# Fitting a nanobody to HspQ

The starting design is a nanobody that lays all three of its binding loops, the CDRs, against the bacterial heat shock protein HspQ. Every structure and binding outcome here comes from computation, with nothing measured.

Target sequence: MKTAKFAIGQVVRHRLFSFRGIIFDVDPQFANTEEWYQSIPAEVRPNKDQPFYHLLAENSETEYIAYVSEQNLLEDDSDEPVRHPQIRDLFDRRPDGHYEPKRQSRH

Starting nanobody: QVQLQESGGGLVEAGGSLRLSCLGSGLTAAIFTMGWFRQAPGKEREFVASIDRILGLTNYADSVKGRFTISRDNAKNTVYLQMSSLKPEDTAVYYCAGNLYDGRRVWGQGTQVTVSS

In silico complex, binder last:
């Protein structure tokens, strides 16, 4: 049984492409549509049987939401904060640069 | 190949409303997040709103919160921007945009919105 390699709030970067982001959700295995999966060129298409991560992502031009397989993610060791407008809604940034999910009232 | 085409721009009086549409063609399922940007004469292009394909998570620039609403119809490969309470400072060319699996950005041609006082 595979354990997810990365955690919610962790900053990661794409192994092949020039973008990075903060993980805000994790699927234990591929959960998007077959149409989306087949839209990825076959030579870079990831295996479905692994964790897939939802990222508040950025690249040099813009911020967006990305969906990335575990095999394509690396830790991002930079000190630079991720500049996604939704980070403020979902996370608090600690003084050490880590992102912690915001508490929600359960009552 | 993914292509985006905007429509619905035009001239409207201040306080009025417009609905912009962005129709995707080609492999539009490949675009995970779609959004709207705008550029007024002599200014840099700025973010307006975005919506993701899976969770429907929306985001808005502070300048349009409460006045603009982004929505989507995945069956029609279309994203909408409902603009209400329009102001002269909303005058701009509005661009639809999305991001592919590899982070590349795709832009539409733009549609002019002019808000008269």
């Amino acid at each position: 049984m595979k354990t997810a390699k990365f955690a919610i709030g962790q900053v990661v970067r794409h192994r092949l492409f020039s973008f990075r982001g903060i993980i805000f959700d994790v699927d234990p295995q591929f959960a998007n549509t077959e149409e989306w999966y087949q839209s990825i060129p076959a030579e870079v298409r990831p295996n479905k049987d692994q964790p897939f991560y939802h990222l508040l992502a950025e690249n040099s031009e813009t911020e967006y939401i990305a969906y990335v397989s575990e095999q394509n993610l690396l830790e991002d060791d930079s000190d630079e904060p991720v500049r996604h407008p939704q980070i403020r809604d979902l996370f608090d940034r600690r003084p050490d640069g880590h992102y912690e999910p915001k508490r929600q009232s359960r009552h | 190949q993914v292509q985006l085409q905007e429509s619905g721009g035009g001239l409207v009086e201040a306080g009025g409303s417009l609905r912009l549409s962005c129709l995707g063609s080609g492999l539009t399922a490949a675009i995970f997040t779609m959004g709207w940007f705008r550029q007024a004469p002599g200014k840099e292009r700025e973010f307006v709103a975005s919506i993701d394909r899976i969770l429907g998570l929306t985001n808005y620039a502070d300048s349009v919160k409460g006045r603009f609403t982004i929505s989507r119809d995945n069956a029609k490969n279309t994203v909408y921007l409902q603009m209400s309470s329009l102001k002269p400072e909303d005058t701009a060319v509005y661009y639809c945009a999305g991001n592919l699996y590899d982070g590349r950005r795709v832009w539409g041609q733009g549609t002019q919105v002019t808000v008269s006082s």

Residues are numbered sequentially along each chain, without an antibody numbering scheme. The binder's CDR1 rests on the target strand around I65 and Y67, while CDR2 covers target F24, H54 and Q86. CDR3 spans the target loops carrying F17, P41, N59 and T62.

Each step makes one mutation in the template, meaning the best design so far, and is compared with it. Mutations always refer to the binder.

## CDR3 and the edge of CDR2

Q: Binder R105 hydrogen-bonds to target T62 and rests against it. What does R105Y do?

A: Predicted affinity is lower, and the nanobody has no reliable pose. A rigid aromatic ring may fit this polar loop less well than flexible arginine. The starting design remains the template.

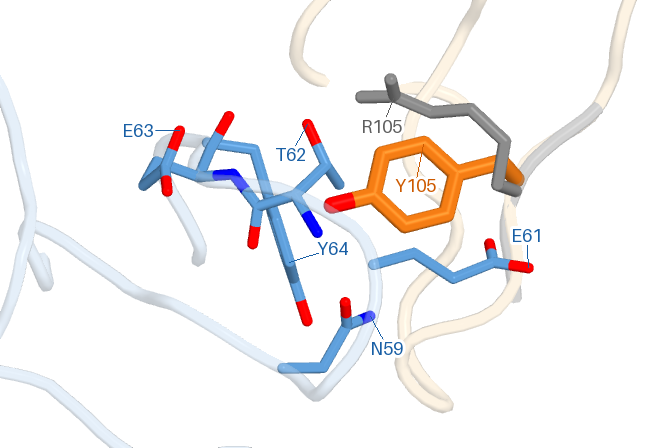
R105Y overlaid on the template's pose near target N59, E61 and T62, with the old side chain gray, the new one orange and target residues blue. The close-ups each come from a single predicted structure, whose polar contacts are dashed; only those that persist from model to model count as bonds in the text.

Q: The backbone of binder G103 hydrogen-bonds to target N59. How does G103M fare?

A: Computed binding goes down, and the pose becomes uncertain. Glycine may permit a backbone shape, or a closeness of approach, that methionine cannot match.

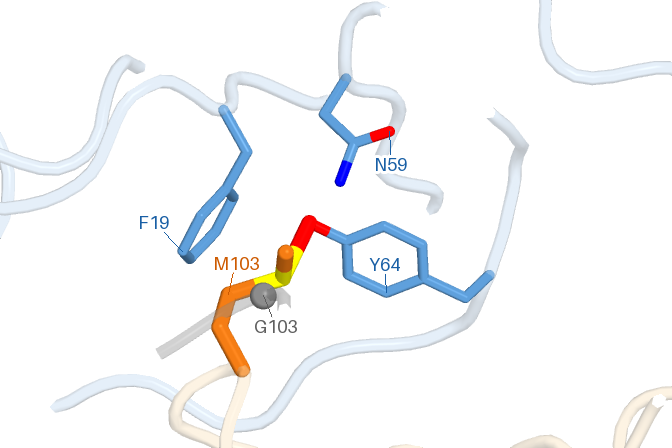
G103M beside target F19, N59 and Y64.

Q: The binder has its own N59, in CDR2, lying against target P85 and Q86. What about the slightly longer amide of N59Q?

A: It is predicted to be neutral. Glutamine keeps Q86, trades P85 for I65 and hydrogen-bonds to target H84. The gains and losses seem to cancel, and the template keeps asparagine.

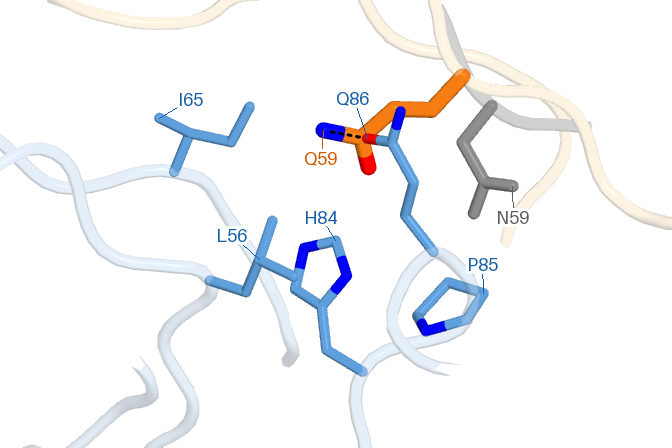
N59Q with target I65, H84, P85 and Q86.

Q: What if G103I puts a branched side chain on the backbone that bonds to target N59?

A: The mutation is predicted to be deleterious, with no dependable placement on HspQ. Branching close to the backbone restricts its angles, which may strain the loop.

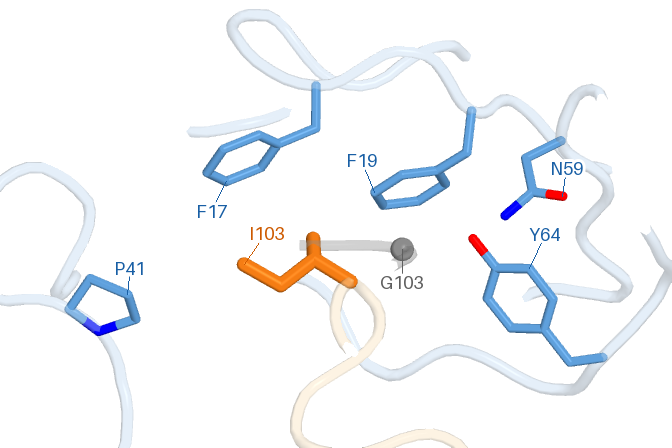
G103I among target F17, F19, N59 and Y64.

Q: R105E reverses the charge of the binder residue touching target T62. Which way does the prediction move?

A: Computed binding goes down, and no clear pose emerges. Target E61 is close by, so repulsion between acidic side chains is a plausible cause.

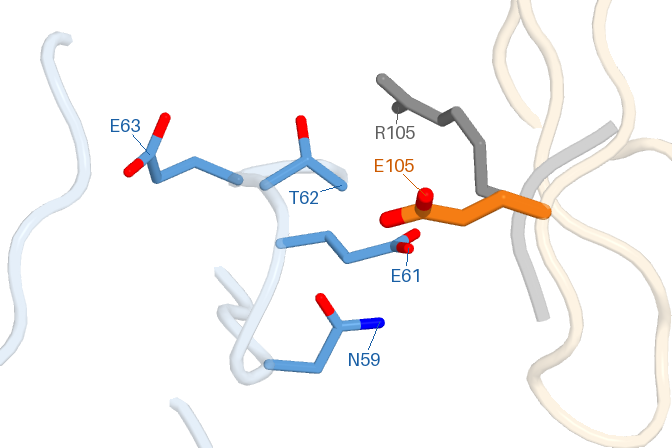
R105E overlaid on the template's pose near target E61, T62 and E63.

Q: Leucine branches farther out than isoleucine. How does G103L do at the backbone contact with target N59?

A: Predicted affinity is lower here too, and the docking is uncertain. Moving the branch does not help, suggesting that the trouble extends beyond one side-chain shape.

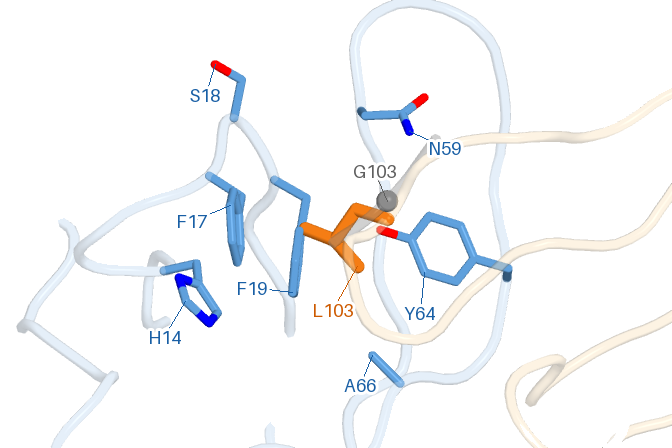
G103L overlaid on the template's pose near target F17, F19, N59 and Y64.

## CDR3 from target F17 to T62

Q: Binder Y101 nestles against target F17, I40 and P41. What happens when Y101G removes its ring?

A: This is predicted to be damaging, and the complex cannot be placed with confidence. Glycine probably leaves the nonpolar patch uncovered and loosens the loop.

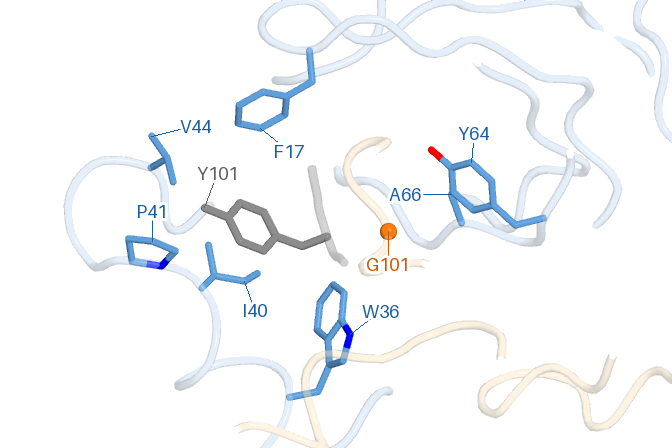
Y101G overlaid on the template's pose near target F17, I40 and P41.

Q: Next door, binder D102 leans on target F17. What is the effect of D102G?

A: Computed binding goes down, leaving no trustworthy pose. Aspartate is an unusual partner for a phenyl ring, so it may also help shape CDR3.

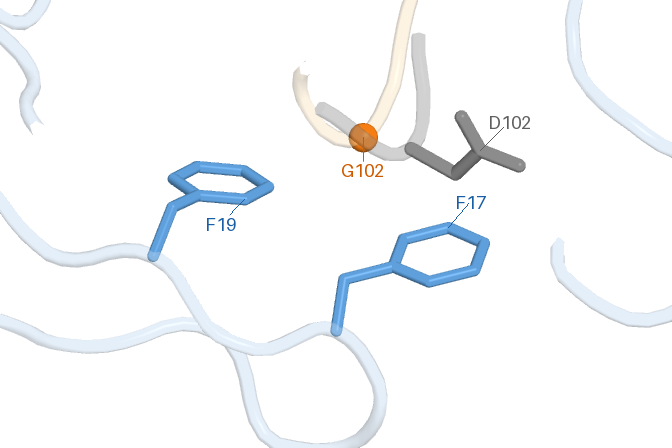
D102G beside target F17 and F19.

Q: G103D brings a short, charged side chain to the backbone link with target N59. Does polarity change the picture?

A: Predicted affinity is again lower, with an unresolved pose. Polar and nonpolar replacements alike fall behind, which points to a need for glycine's small size or flexibility.

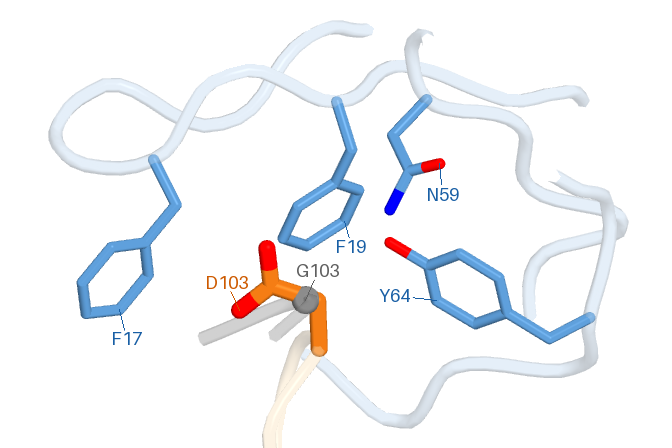
G103D near target F17, F19, N59 and Y64.

Q: Y101R exchanges the ring on target F17, I40 and P41 for a long, positively charged side chain. How does it compare?

A: It is predicted to be deleterious and yields no convincing pose. Together with Y101G, this suggests the patch prefers a broad, largely nonpolar surface.

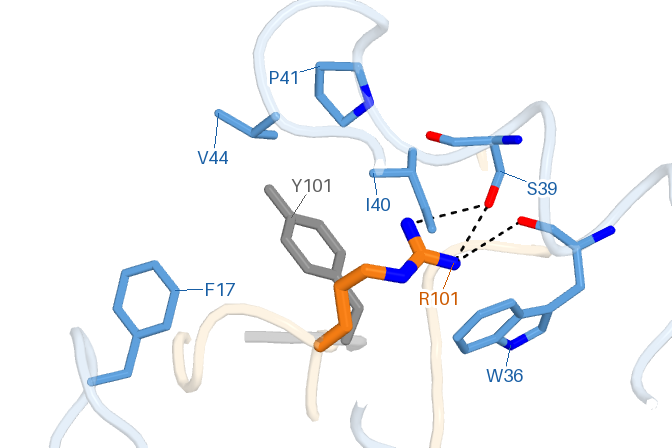
Y101R with target F17, I40, P41 and V44.

Q: What does the short, hydroxyl-bearing R105T do in place of arginine's hydrogen bond and packing with target T62?

A: Predicted affinity is much higher, and this variant becomes the template. Threonine hydrogen-bonds to both target N59 and T62 and lies against E61 and T62. A compact polar group probably lets the loops meet more snugly. CDR1 adjusts as well: the binder's A30 backbone bonds to target S39, and binder F32 leaves target I65 while gaining W36 and Y64.

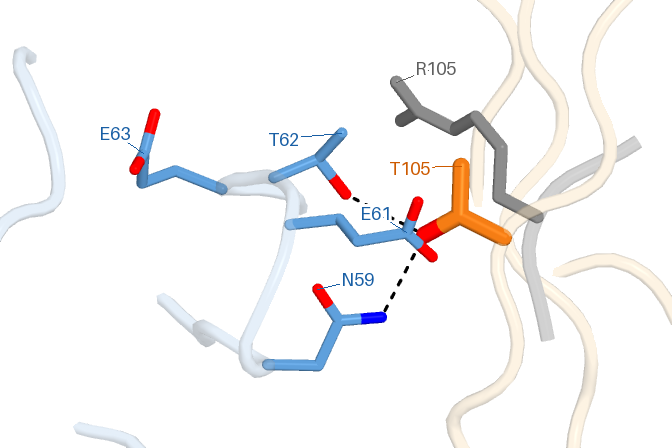
R105T beside target N59, E61 and T62.

## CDR2 and the flanks of CDR3

Q: In the new template, binder L55 sits against target F24 and H54. What does threonine do here, in L55T?

A: Computed binding goes down sharply. Threonine loses F24 and only grazes H54, and a salt bridge between binder R53 and target E35 disappears. These rings likely need leucine's longer nonpolar reach.

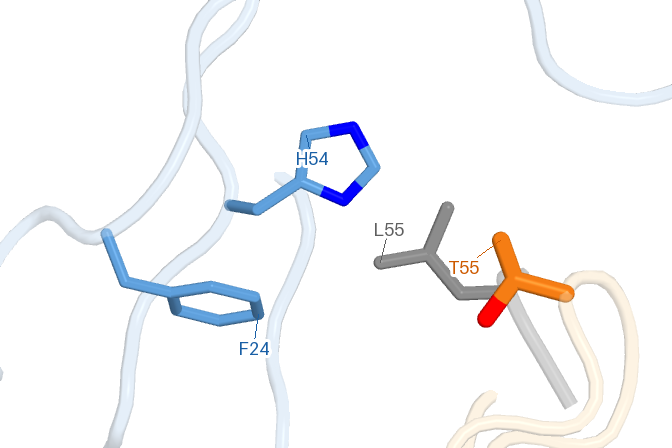
L55T near target F24 and H54.

Q: D102A leaves a methyl group where the binder's aspartate meets target F17. What follows?

A: It is predicted to be severely damaging, with no credible pose. Glycine and alanine both lack the carboxylate, which may be what matters, though the F17 contact alone does not explain so large a loss.

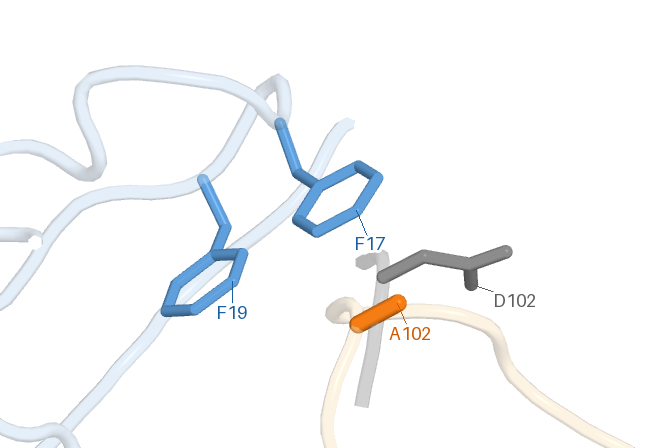
D102A next to target F17 and F19.

Q: Binder T58 now only brushes target Q86. What comes of the more hydrophobic T58I?

A: Predicted affinity is lower. Isoleucine finds no lasting partner on the target. Binder F32 shifts from target Y64 to I65, binder A30 loses its bond to target S39, and binder T105 leaves target E61. New contacts from binder F47 to target P85 and binder N59 to target Q86 apparently do not compensate.

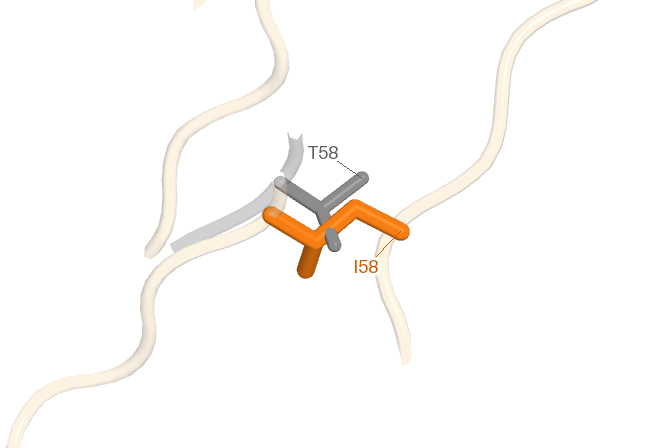
T58I, with no target residue close enough to be drawn.

Q: Binder D52 rests on target I65. What happens when D52E lengthens it by one carbon?

A: The mutation is predicted to be deleterious. Glutamate still touches I65, but the R53 salt bridge goes. In CDR1, binder A30 moves its bond from target S39 to W36, and binder F32 trades target Y64 for N32 and I65. The extra length may nudge the neighbouring loop out of position.

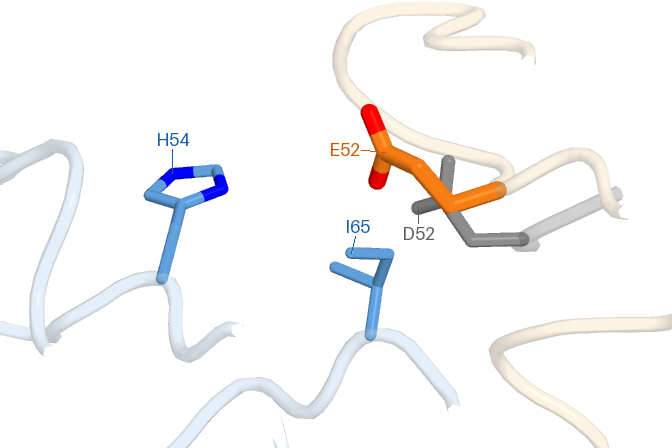
D52E with target H54 and I65.

Q: Binder N99 hydrogen-bonds to target T62 and contacts Y64. How does the smaller N99S perform?

A: Computed binding goes down steeply. Serine keeps Y64 but loses the T62 bond, presumably for lack of reach. CDR1 shifts as it does with D52E, and binder T33 also loses target Y64.

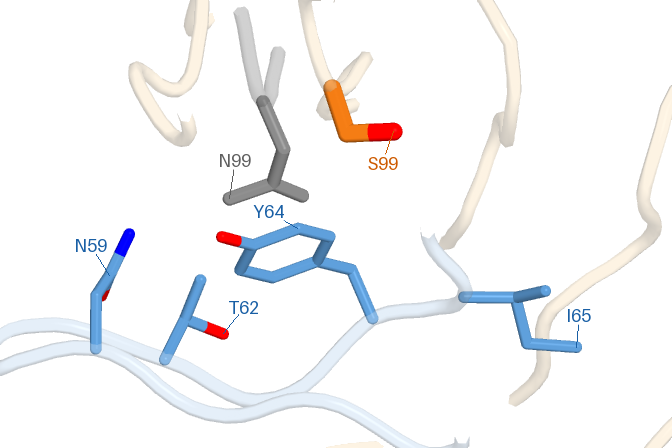
N99S near target N59, T62 and Y64.

Q: Binder T105 bonds to target N59 and T62 and touches E61. What is the result of T105F?

A: Predicted affinity is far lower, and the pose is no longer well defined. Phenylalanine's side chain cannot make those hydrogen bonds, and the earlier tyrosine result suggests that a ring fits poorly here even with a hydroxyl.

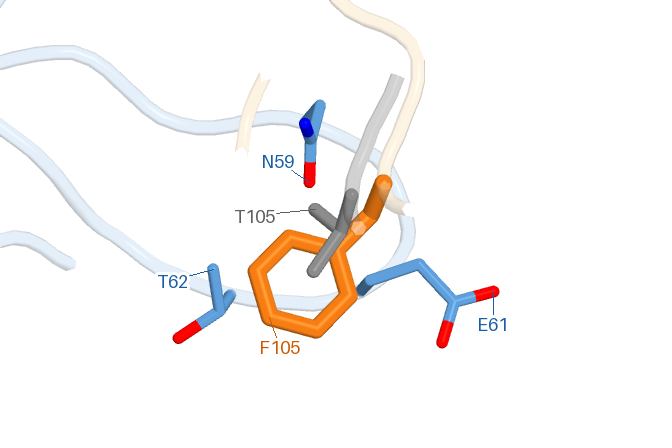
T105F beside target N59, E61 and T62.

## CDR1 along target W36 and S39

Q: Binder T28 makes only glancing contact with target S39. What does T28N bring?

A: It is predicted to be beneficial and joins R105T in the template. Asparagine itself just skims S39 and P41, but binder A29 gains a backbone-to-backbone hydrogen bond with target S39. The benefit may therefore come from loop shape. It holds despite the loss of the R53 salt bridge and of binder T105's packing on target T62.

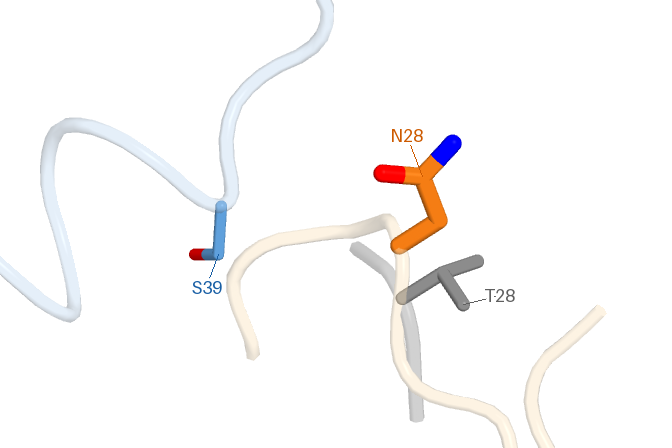
T28N next to target S39.

Q: Binder F32 lies among target F19, W36, Y64, A66 and Y67. How does F32M, hydrophobic but without a ring, compare?

A: Computed binding goes down. Methionine keeps Y64, A66 and Y67 but loses F19 and W36. Binder A29 and A30 release target S39, and binder I54 leaves target W36. CDR3 gains contacts with target I40, T62 and Y64, but the ring seems better at filling this aromatic cluster and steadying CDR1.

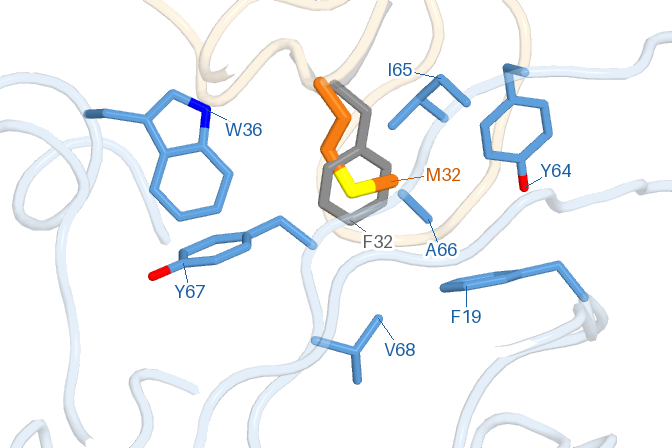
F32M among target F19, W36, Y64, A66 and Y67.

## The whole interface

The best design overall carries T28N and R105T. Its modelled interface is confident, and its predicted affinity is much higher than that of the starting design.

Final nanobody: QVQLQESGGGLVEAGGSLRLSCLGSGLNAAIFTMGWFRQAPGKEREFVASIDRILGLTNYADSVKGRFTISRDNAKNTVYLQMSSLKPEDTAVYYCAGNLYDGRTVWGQGTQVTVSS

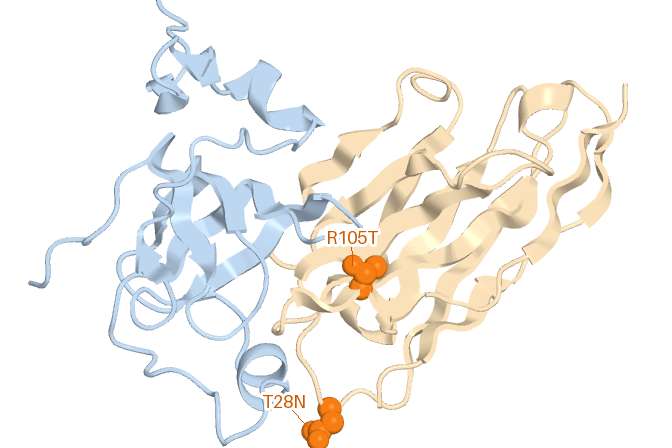
The final complex, with the target pale blue, the binder pale orange and side chains that differ from the start as orange spheres.

On HspQ's nonpolar surfaces, the predictions favor substantial side chains: binder F32 in the cluster around target W36 and Y64, binder Y101 over target F17 and P41, and binder L55 against target F24 and H54.

At the target loop from N59 to T62, they favor a compact hydrogen-bonding arrangement. The binder's T105 supplies a small hydroxyl side chain, N99 an amide that reaches T62, and G103 a backbone bond with no side chain in the way. Elsewhere on the binder, aspartate is preferred at 52 and 102, threonine at 58, and asparagine at 28, which accompanies backbone pairing with target S39. Binder position 59 accepts either asparagine or glutamine.

The predictions argue against rings or a negative charge at binder position 105, side chains at 103, and trimming 55, 99 or 102. Removing the rings at 32 and 101 is also disfavored, and mutations that pull CDR1 away from target S39 come with lower predicted affinity even when they add contacts elsewhere.